Mutating an antibody Fv against a DUF960 protein

The target was a DUF960 domain-containing protein from Eubacteriales, possibly a single domain of it.

Target sequence: MFDKERYITRGIMEQINPLIYLILWEMLDEKDVEEKDYLQVFDLKISEEEEGLQEIIHTQEKYNNSMKFYTNFGVNAKVYVIDTGESETMFLEGEL

Starting Fv, with heavy (HC) and light (LC) chains each numbered sequentially: VH: EVQLQQSGPELVKPGASVKISCKASGYTFTKNYINWVKQSHGKNLEWIGLIYMDNGDTRYNQKFKGKATLTVDKSSRTAYMELLSLTSEDSAVYYCARSRTSSSYFDVWGAGTTVTVSS VL: DIQMTQTTSSLSASLGDRVTISCRASQDISYRLHWYQQKPDGTVNLLIFYAALLPSGVPSRFSGSGSGTDYSLTISNLEQEDIATYFCQQSYSLPPTFGGGTKLEIK

The two are predicted to dock like this:
């Protein structure tokens, strides 16, 4: 269950604006994610068609959800959250 | 798209109760929270409580425990708030508003229901 | 409970102006600060969430900033439709609490 101490890696801290990774934690905490996998995947894409539009696609196994908002600090990244049994860690693709 | 439709205005006498409704439509209706917010004469907004639309779990602002009761009819996609033992201090506009978690922003608001308590 | 303070209760400005509305929390709320616009007819809309993020459909002339205890909403190029009362709200702890509102008028 995703109810443990939460950490972010240096890579997240350096590359992802705090407002964006707070949204990732909020999306993970939504009630419609009833059966949480130990691995959560977030695909962050800056729209090529709308200036300033950040899109986030949250997936695990057969669950899919998305969120969009305008910001000046958007990022293209693939972000993971893993529950190791003792803690929950957010990290970038390629960090582990 | 989520839309919240609230019942019409209520004129009631002191000591009575009133039940107002908030009908939700749109994607993921039952996996969201309906929050209730009181606004007294265009002044302070006060959070009353929330209900999880899927199973009816509630949380209340301690200030409104005993005053407000929140319920849901899942089949009609409608949340209800009942206000008990009305006084003039209960005269206000009451909004319902959706949130995605129990501690979040309110992304969709109803139009408000005016409750007027007069002798 | 976290107290939310908007010290300016009423603000008058001209079309095309840039205005800033302030909101202060009684403790650090770590960007969990949201802004709402209440039109004169009572309609309430989310303008800004998490201090600075804009939902779809909100005009780009609205922006938010701040951290810790101090946050602000900025409206650039003020338009007639911006006549409204603006409220801040924290979601850091239960109960969520609102500022007292800032009524914006066009002179």
């Amino acid at each position: 269950m995703f109810d443990k101490e939460r950490y972010i890696t240096r890579g997240i801290m350096e590359q992802i604006n705090p407002l964006i990774y707070l949204i990732l934690w909020e999306m993970l905490d939504e009630k419609d994610v009833e059966e949480k996998d130990y691995l959560q995947v977030f695909d962050l894409k800056i729209s090529e068609e709308e200036e300033g539009l950040q899109e986030i696609i949250h997936t695990q196994e057969k669950y899919n959800n998305s969120m969009k908002f305008y910001t000046n600090f958007g990022v293209n990244a693939k972000v993971y959250v893993i529950d190791t049994g003792e803690s929950e860690t957010m990290f970038l693709e390629g960090e582990l | 798209e989520v839309q919240l439709q609230q019942s019409g205005p209520e004129l009631v006498k002191p000591g009575a109760s009133v039940k107002i409704s908030c009908k939700a439509s749109g994607y993921t209706f039952t996996k969201n929270y309906i929050n209730w917010v009181k606004q007294s004469h265009g002044k302070n907004l006060e959070w009353i409580g929330l209900i999880y639309m899927d199973n009816g779990d509630t949380r209340y602002n301690q200030k409104f425990k005993g005053k407000a009761t929140l319920t849901v009819d899942k089949s009609s996609r409608t949340a209800y708030m009942e206000l008990l033992s009305l006084t003039s201090e209960d005269s206000a506009v009451y909004y319902c508003a959706r949130s995605r978690t129990s501690s979040s922003y309110f992304d969709v608001w109803g139009a408000g229901t005016t409750v007027t308590v007069s002798s | 409970d976290i107290q939310m303070t908007q010290t300016t209760s009423s603000l008058s400005a001209s079309l095309g102006d840039r205005v800033t509305i302030s909101c202060r929390a009684s403790q650090d709320i770590s960007y969990r600060l949201h802004w709402y616009q209440q039109k004169p007819d009572g309609t309430v809309n989310l303008l800004i969430f998490y201090a600075a993020l804009l939902p779809s459909g909100v005009p780009s002339r609205f922006s938010g900033s701040g951290s810790g205890t101090d946050y602000s909403l900025t409206i650039s190029n003020l338009e007639q439709e911006d006549i409204a009362t603006y409220f801040c709200q924290q979601s850091y702890s239960l109960p969520p609490t609102f500022g007292g509102g800032t009524k914006l008028e066009i002179k």

All structures and binding outcomes here were computed, and none came from an assay.

The first mutant was HC S103->R + LC R32->L. The original CDR-H3 serine grazed target E26, and the CDR-L1 arginine grazed target L22. The mutant was predicted to bind less tightly than the parent sequence, here the starting Fv. Neither new residue held a steady contact, leaving the cause unclear.

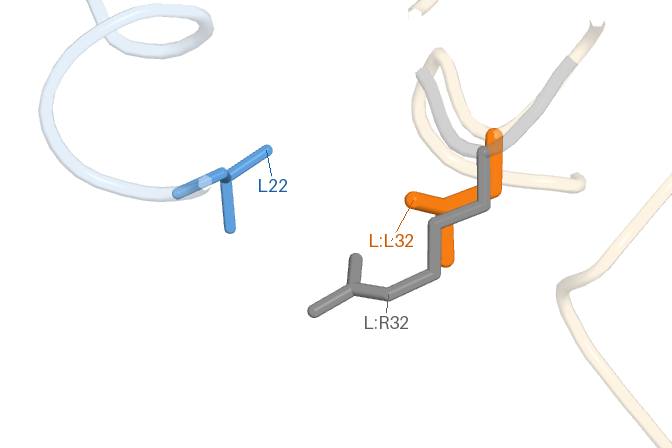
LC R32->L beside target L22, with the old side chain gray, the new one orange and target residues blue. The close-ups each come from a single predicted structure, whose polar contacts are dashed; the discussion ignores those that don't recur across predictions.

LC Y31->R + LC S56->R replaced a CDR-L1 tyrosine lying against target L19 and L22 and a CDR-L2 serine brushing target K68 and Y70. Predicted binding went down sharply. No reliable complex emerged. Charge beside two leucines, or repulsion from target K68, could have been responsible.

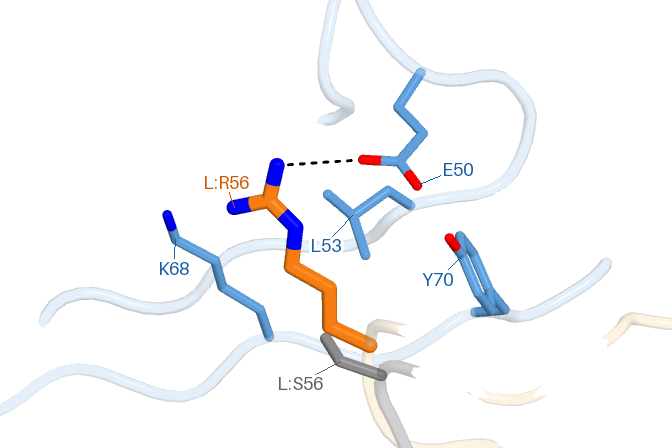
LC S56->R with target E50, L53, K68 and Y70.

LC L53->I altered a CDR-L2 leucine nestled among target L19, I23, F69 and F73. The computed effect on binding was a large reduction. The Fv could not be placed with confidence. Isoleucine is equally hydrophobic but branches nearer the backbone, so this patch probably selected for shape.

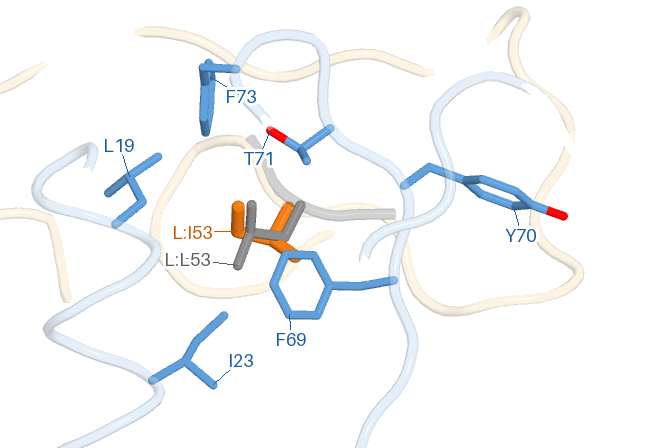
LC L53->I among target L19, I23, F69, Y70, T71 and F73.

In HC R100->K + LC L54->S, the original CDR-H3 arginine leaned on target E30 and formed a salt bridge with it. The CDR-L2 leucine touched target Y70 and shared a backbone hydrogen bond with it. Predicted recognition of the target was intact. The lysine only grazed E30, while the serine kept just the backbone bond, suggesting that the salt bridge and leucine packing were dispensable.

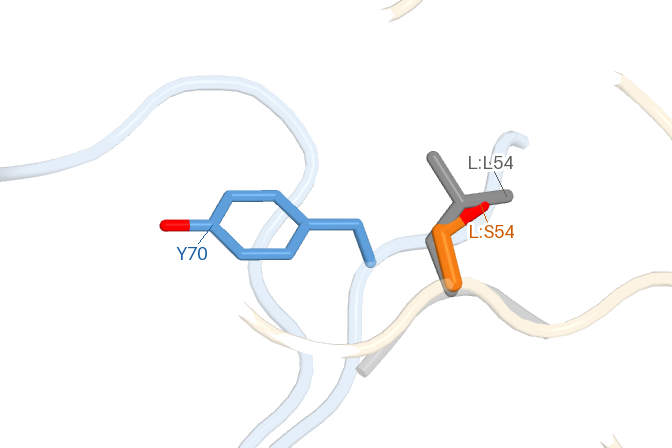
LC L54->S beside target Y70.

HC S103->A + HC Y105->R changed two CDR-H3 residues that lightly touched target E26 and M67, respectively. In summary, the prediction was a neutral change. The alanine had no lasting contact, and the arginine formed a salt bridge with E26. The cost of stripping water from those charges may have offset their attraction.

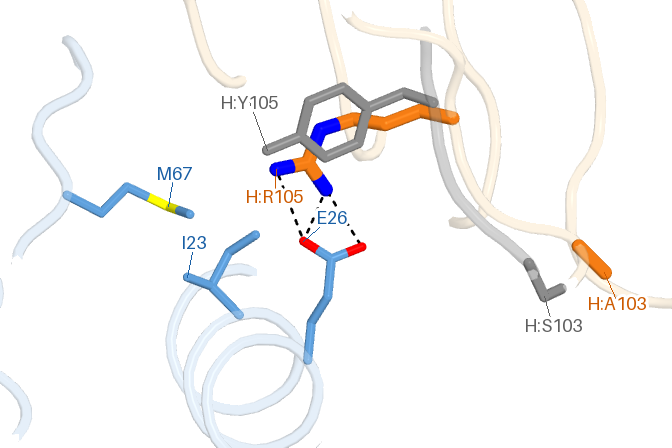
HC Y105->R and HC S103->A with target I23, E26 and M67.

The binder was changed by HC Y33->V + HC Y105->N. Y33, in CDR-H1, had rested on target K31, and Y105 had skimmed target M67. No net effect on binding was predicted. Both replacements lost contact, but HC R100 reached target M67 and HC S104 hydrogen-bonded to target E26, perhaps compensating.

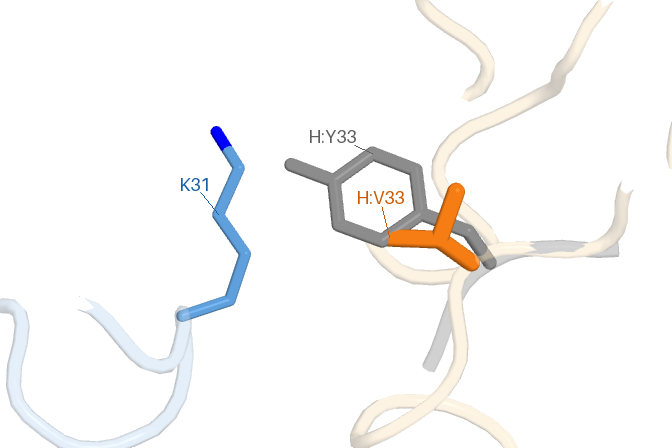
HC Y33->V beside target K31.

LC F49->T + LC L54->N replaced a framework phenylalanine pressed against target I23 and F69, and the leucine at target Y70. The mutant was predicted to bind far less tightly than the parent sequence. Its placement was unreliable. Since position 54 had tolerated serine, the lost ring was the likelier cause.

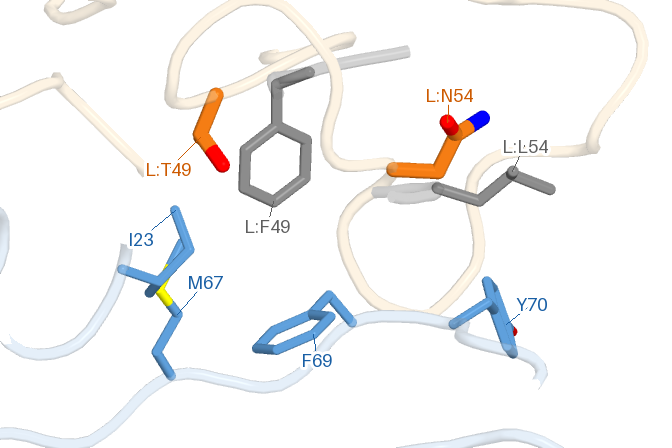
LC L54->N and LC F49->T with target I23, M67, F69 and Y70.

LC S30->Y + LC R32->L changed two CDR-L1 residues that only brushed target L22. Predicted binding went down steeply. No dependable binding arrangement was found. R32->L had now appeared in two weakened mutants, but never alone, and the bulky tyrosine might also have disturbed the loop.

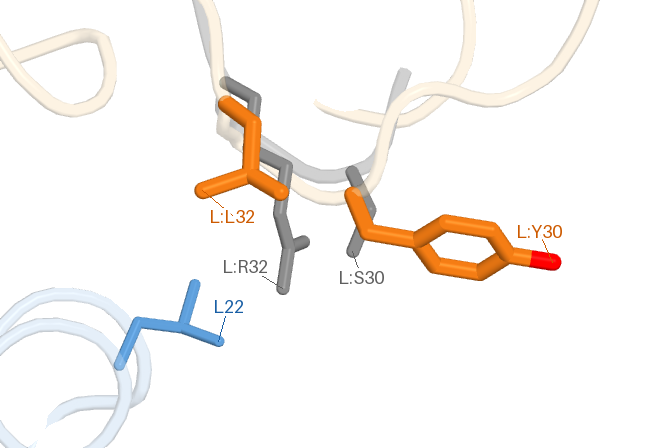
LC R32->L and LC S30->Y near target L22.

LC L54->R + LC P55->V altered the leucine bonded to target Y70 and the neighboring proline, which grazed it. The computed effect on binding was neutral. The arginine preserved both the backbone bond and the packing, the valine still grazed Y70, and HC K31 gained contact with target E34. A backbone bond can survive very different side chains, which probably explained the tolerance.

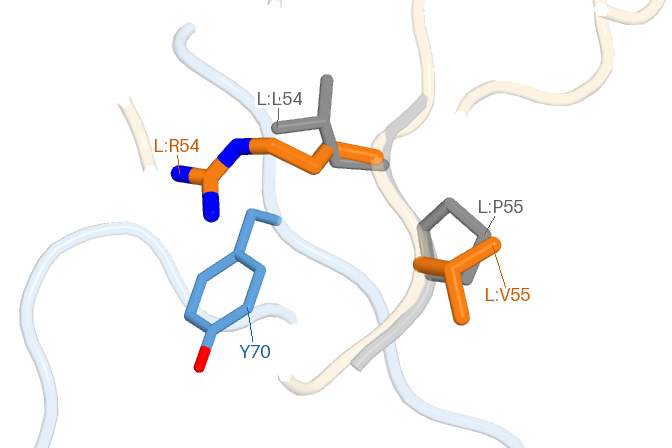
LC L54->R and LC P55->V beside target Y70.

LC F49->A removed the ring that covered target I23 and F69. Predicted recognition was much poorer. The model gave no trustworthy complex. This single mutation supported the earlier inference that these hydrophobic residues needed a large nonpolar partner.

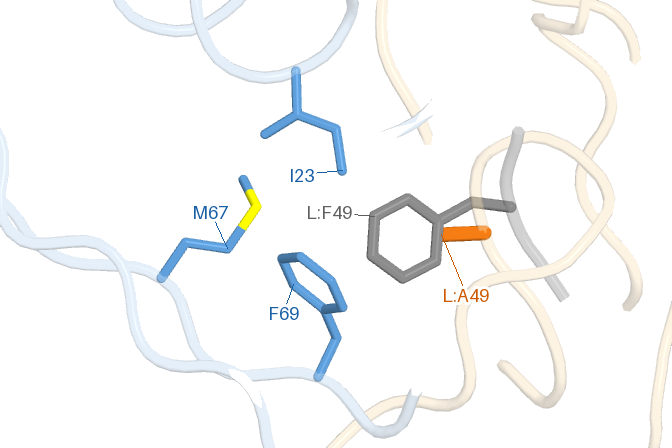
LC F49->A with target I23, M67 and F69.

In HC F29->R + HC Y52->D, the original CDR-H1 phenylalanine had no steady target contact, and the CDR-H2 tyrosine lay against target K31. The prediction amounted to an improvement, and this mutant became the parent sequence. The aspartate kept that contact and added a salt bridge, while the arginine grazed target D32. HC K31 also met target K31, and HC S104 hydrogen-bonded to target E26. Better charge matching likely helped, though neither mutation was tested alone.

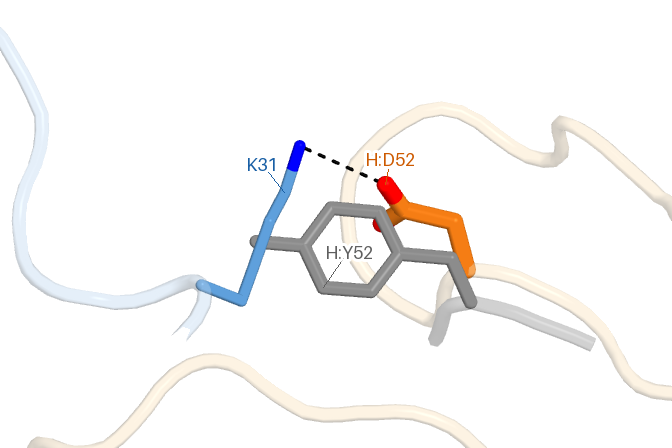
HC Y52->D beside target K31.

The new parent sequence was changed by HC R100->T. The arginine had packing and a salt bridge with target E30, and now a backbone hydrogen bond with target K31. Impaired binding was predicted. Threonine only skimmed E30 and lost the backbone bond, apparently outweighing relief of a like-charge approach between HC D54 and target E34. Given the tolerance of lysine, the short, branched side chain may have fitted poorly.

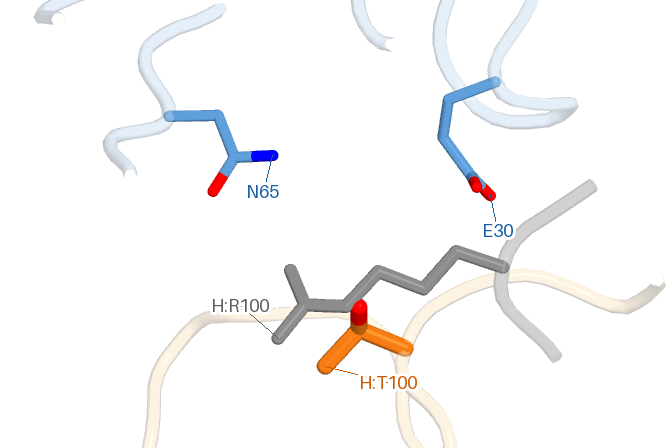
HC R100->T with target E30 and N65.

HC R100->T + LC A52->S paired the same mutation with one at a CDR-L2 alanine grazing target L19 and Y70. The complex was predicted to be less tight than that of the parent sequence. Threonine again barely reached target E30, while the serine additionally brushed target F73. LC R32 gained a salt bridge with target E26 and the HC D54 repulsion eased, but HC T101 left target D29 and HC S104 lost its bond to E26. The threonine alone could have accounted for the decline.

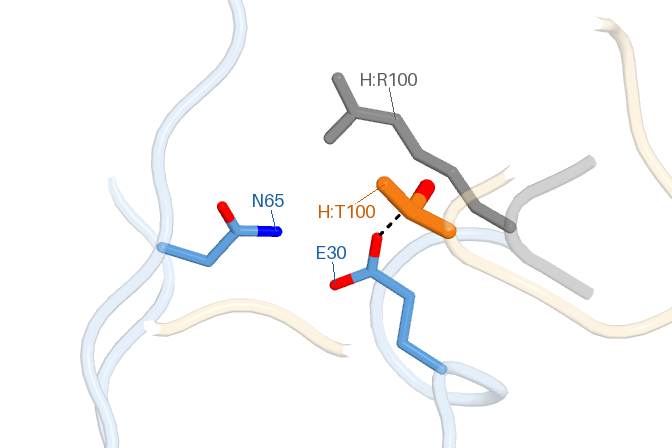
HC R100->T near target E30 and N65.

LC S30->I + LC L54->R replaced the serine grazing target L22 and the leucine that now held target Y70 only through the backbone. Predicted binding went up, and both mutations entered the parent sequence. The isoleucine still just grazed L22, but the arginine added packing on Y70. LC Y31 reached target P18, and HC Y105 settled against target E26. Broader packing plausibly helped, although L54->R had been neutral alongside P55->V and could not be credited alone.

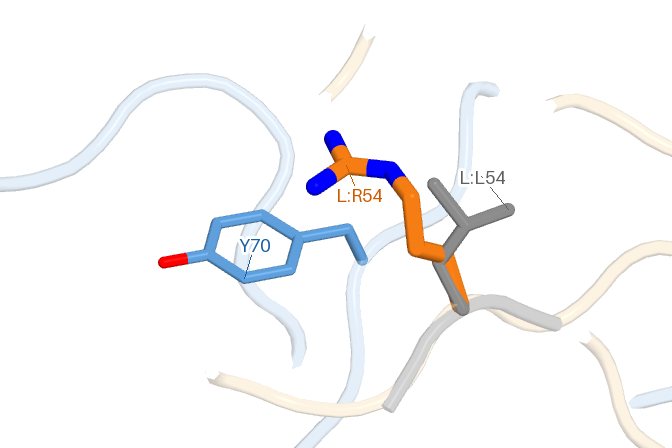
LC L54->R beside target Y70.

HC R100->I + HC Y105->W replaced the arginine engaging target E30 and K31 and the tyrosine against target E26. The computed effect on binding was a reduction. Isoleucine kept the E30 packing without the salt bridge or backbone bond, and tryptophan lay on target I23 and M67. HC T101 and S104 both lost hold of E26. The new hydrophobic contacts apparently did not repay those losses.

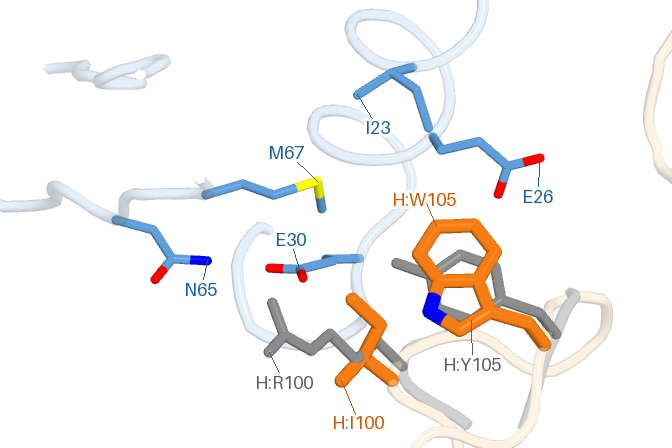
HC R100->I and HC Y105->W with target I23, E26, E30, N65 and M67.

HC R100->H put a histidine in place of the arginine that salt-bridged target E30 and bonded to the backbone of target K31. Predicted recognition was better, and the mutation joined the parent sequence. Histidine kept the E30 packing and backbone bond without the salt bridge. LC F49 gained target M67, while HC Y105 left target E26. The compact polar ring may have fitted better, making shape more important here than charge.

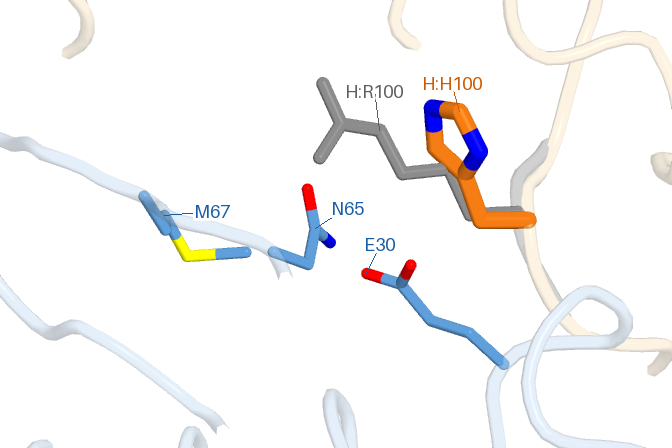
HC R100->H with target E30, N65 and M67.

HC H100->T replaced that histidine, which rested on target E30 and bonded to target K31. The predicted result was a large setback. Threonine retained both interactions, so the contacts did not explain the drop, though it matched threonine's earlier showing at this position.

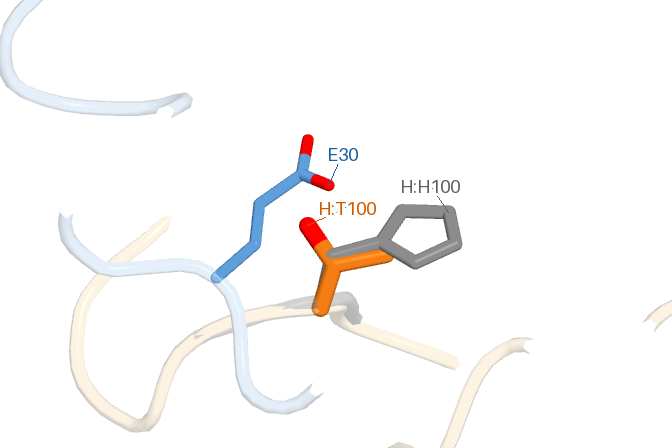
HC H100->T beside target E30.

The binder was changed by HC T30->K + HC S103->Y. The CDR-H1 threonine had no lasting target contact, and the serine grazed target E26. Severe impairment of binding was predicted. The lysine salt-bridged target E30, touched target D32 and hydrogen-bonded to its backbone, while the tyrosine found no steady partner. HC R29 lost its salt bridge with D32 and its packing on target N65, although the HC D54 repulsion also disappeared. The lysine may have displaced R29, or position 103 may have resisted bulk.

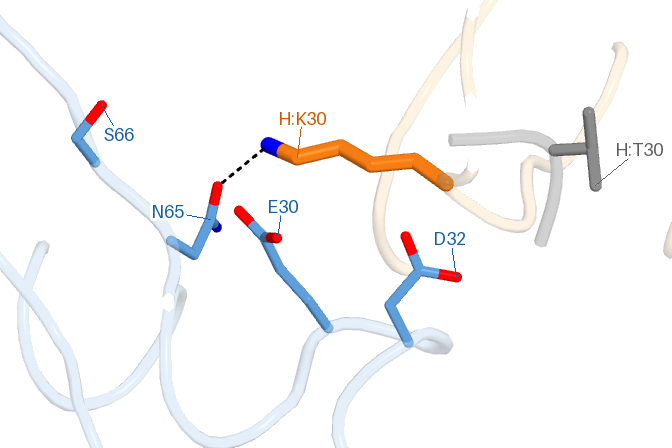
HC T30->K with target E30, D32, N65 and S66.

The best design carried HC F29->R + HC Y52->D + HC R100->H + LC S30->I + LC L54->R. Its interface was modelled with confidence, and it was predicted to bind far better than the starting Fv.

Final sequence: VH: EVQLQQSGPELVKPGASVKISCKASGYTRTKNYINWVKQSHGKNLEWIGLIDMDNGDTRYNQKFKGKATLTVDKSSRTAYMELLSLTSEDSAVYYCARSHTSSSYFDVWGAGTTVTVSS VL: DIQMTQTTSSLSASLGDRVTISCRASQDIIYRLHWYQQKPDGTVNLLIFYAALRPSGVPSRFSGSGSGTDYSLTISNLEQEDIATYFCQQSYSLPPTFGGGTKLEIK

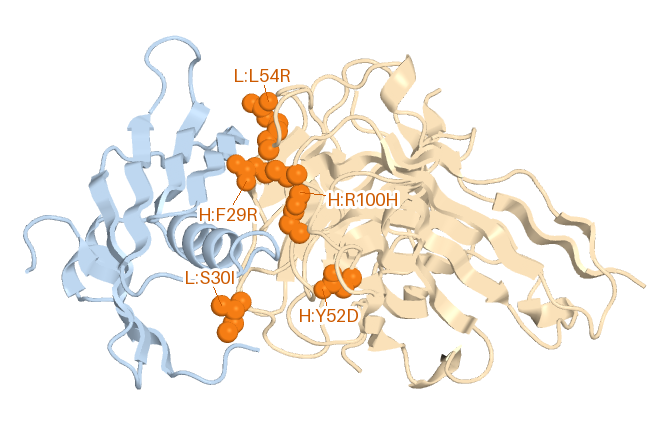
The final complex, with the target pale blue, the binder pale orange and side chains differing from the start as orange spheres.

Overall, the predictions favored a closely fitted hydrophobic LC surface over target L19, L22, I23, M67 and F69. It called for a large ring at LC 49, leucine at LC 53 and probably tyrosine at LC 31. LC 54 supplied a backbone bond to target Y70 and accepted varied side chains, while LC Y50 and HC S104 offered hydroxyls to target E26.

On the charged side, the predictions favored HC R29 facing target D32 together with HC D52 facing target K31, and histidine at HC 100 against target E30. They argued against shrinking LC F49, changing the branching of LC L53, or placing threonine at HC 100. Bulky residues at HC 103, isoleucine at HC 100 and leucine at LC 32 were also suspect, though tested only in pairs. An added salt bridge did not reliably improve predicted binding, particularly when existing contacts were lost.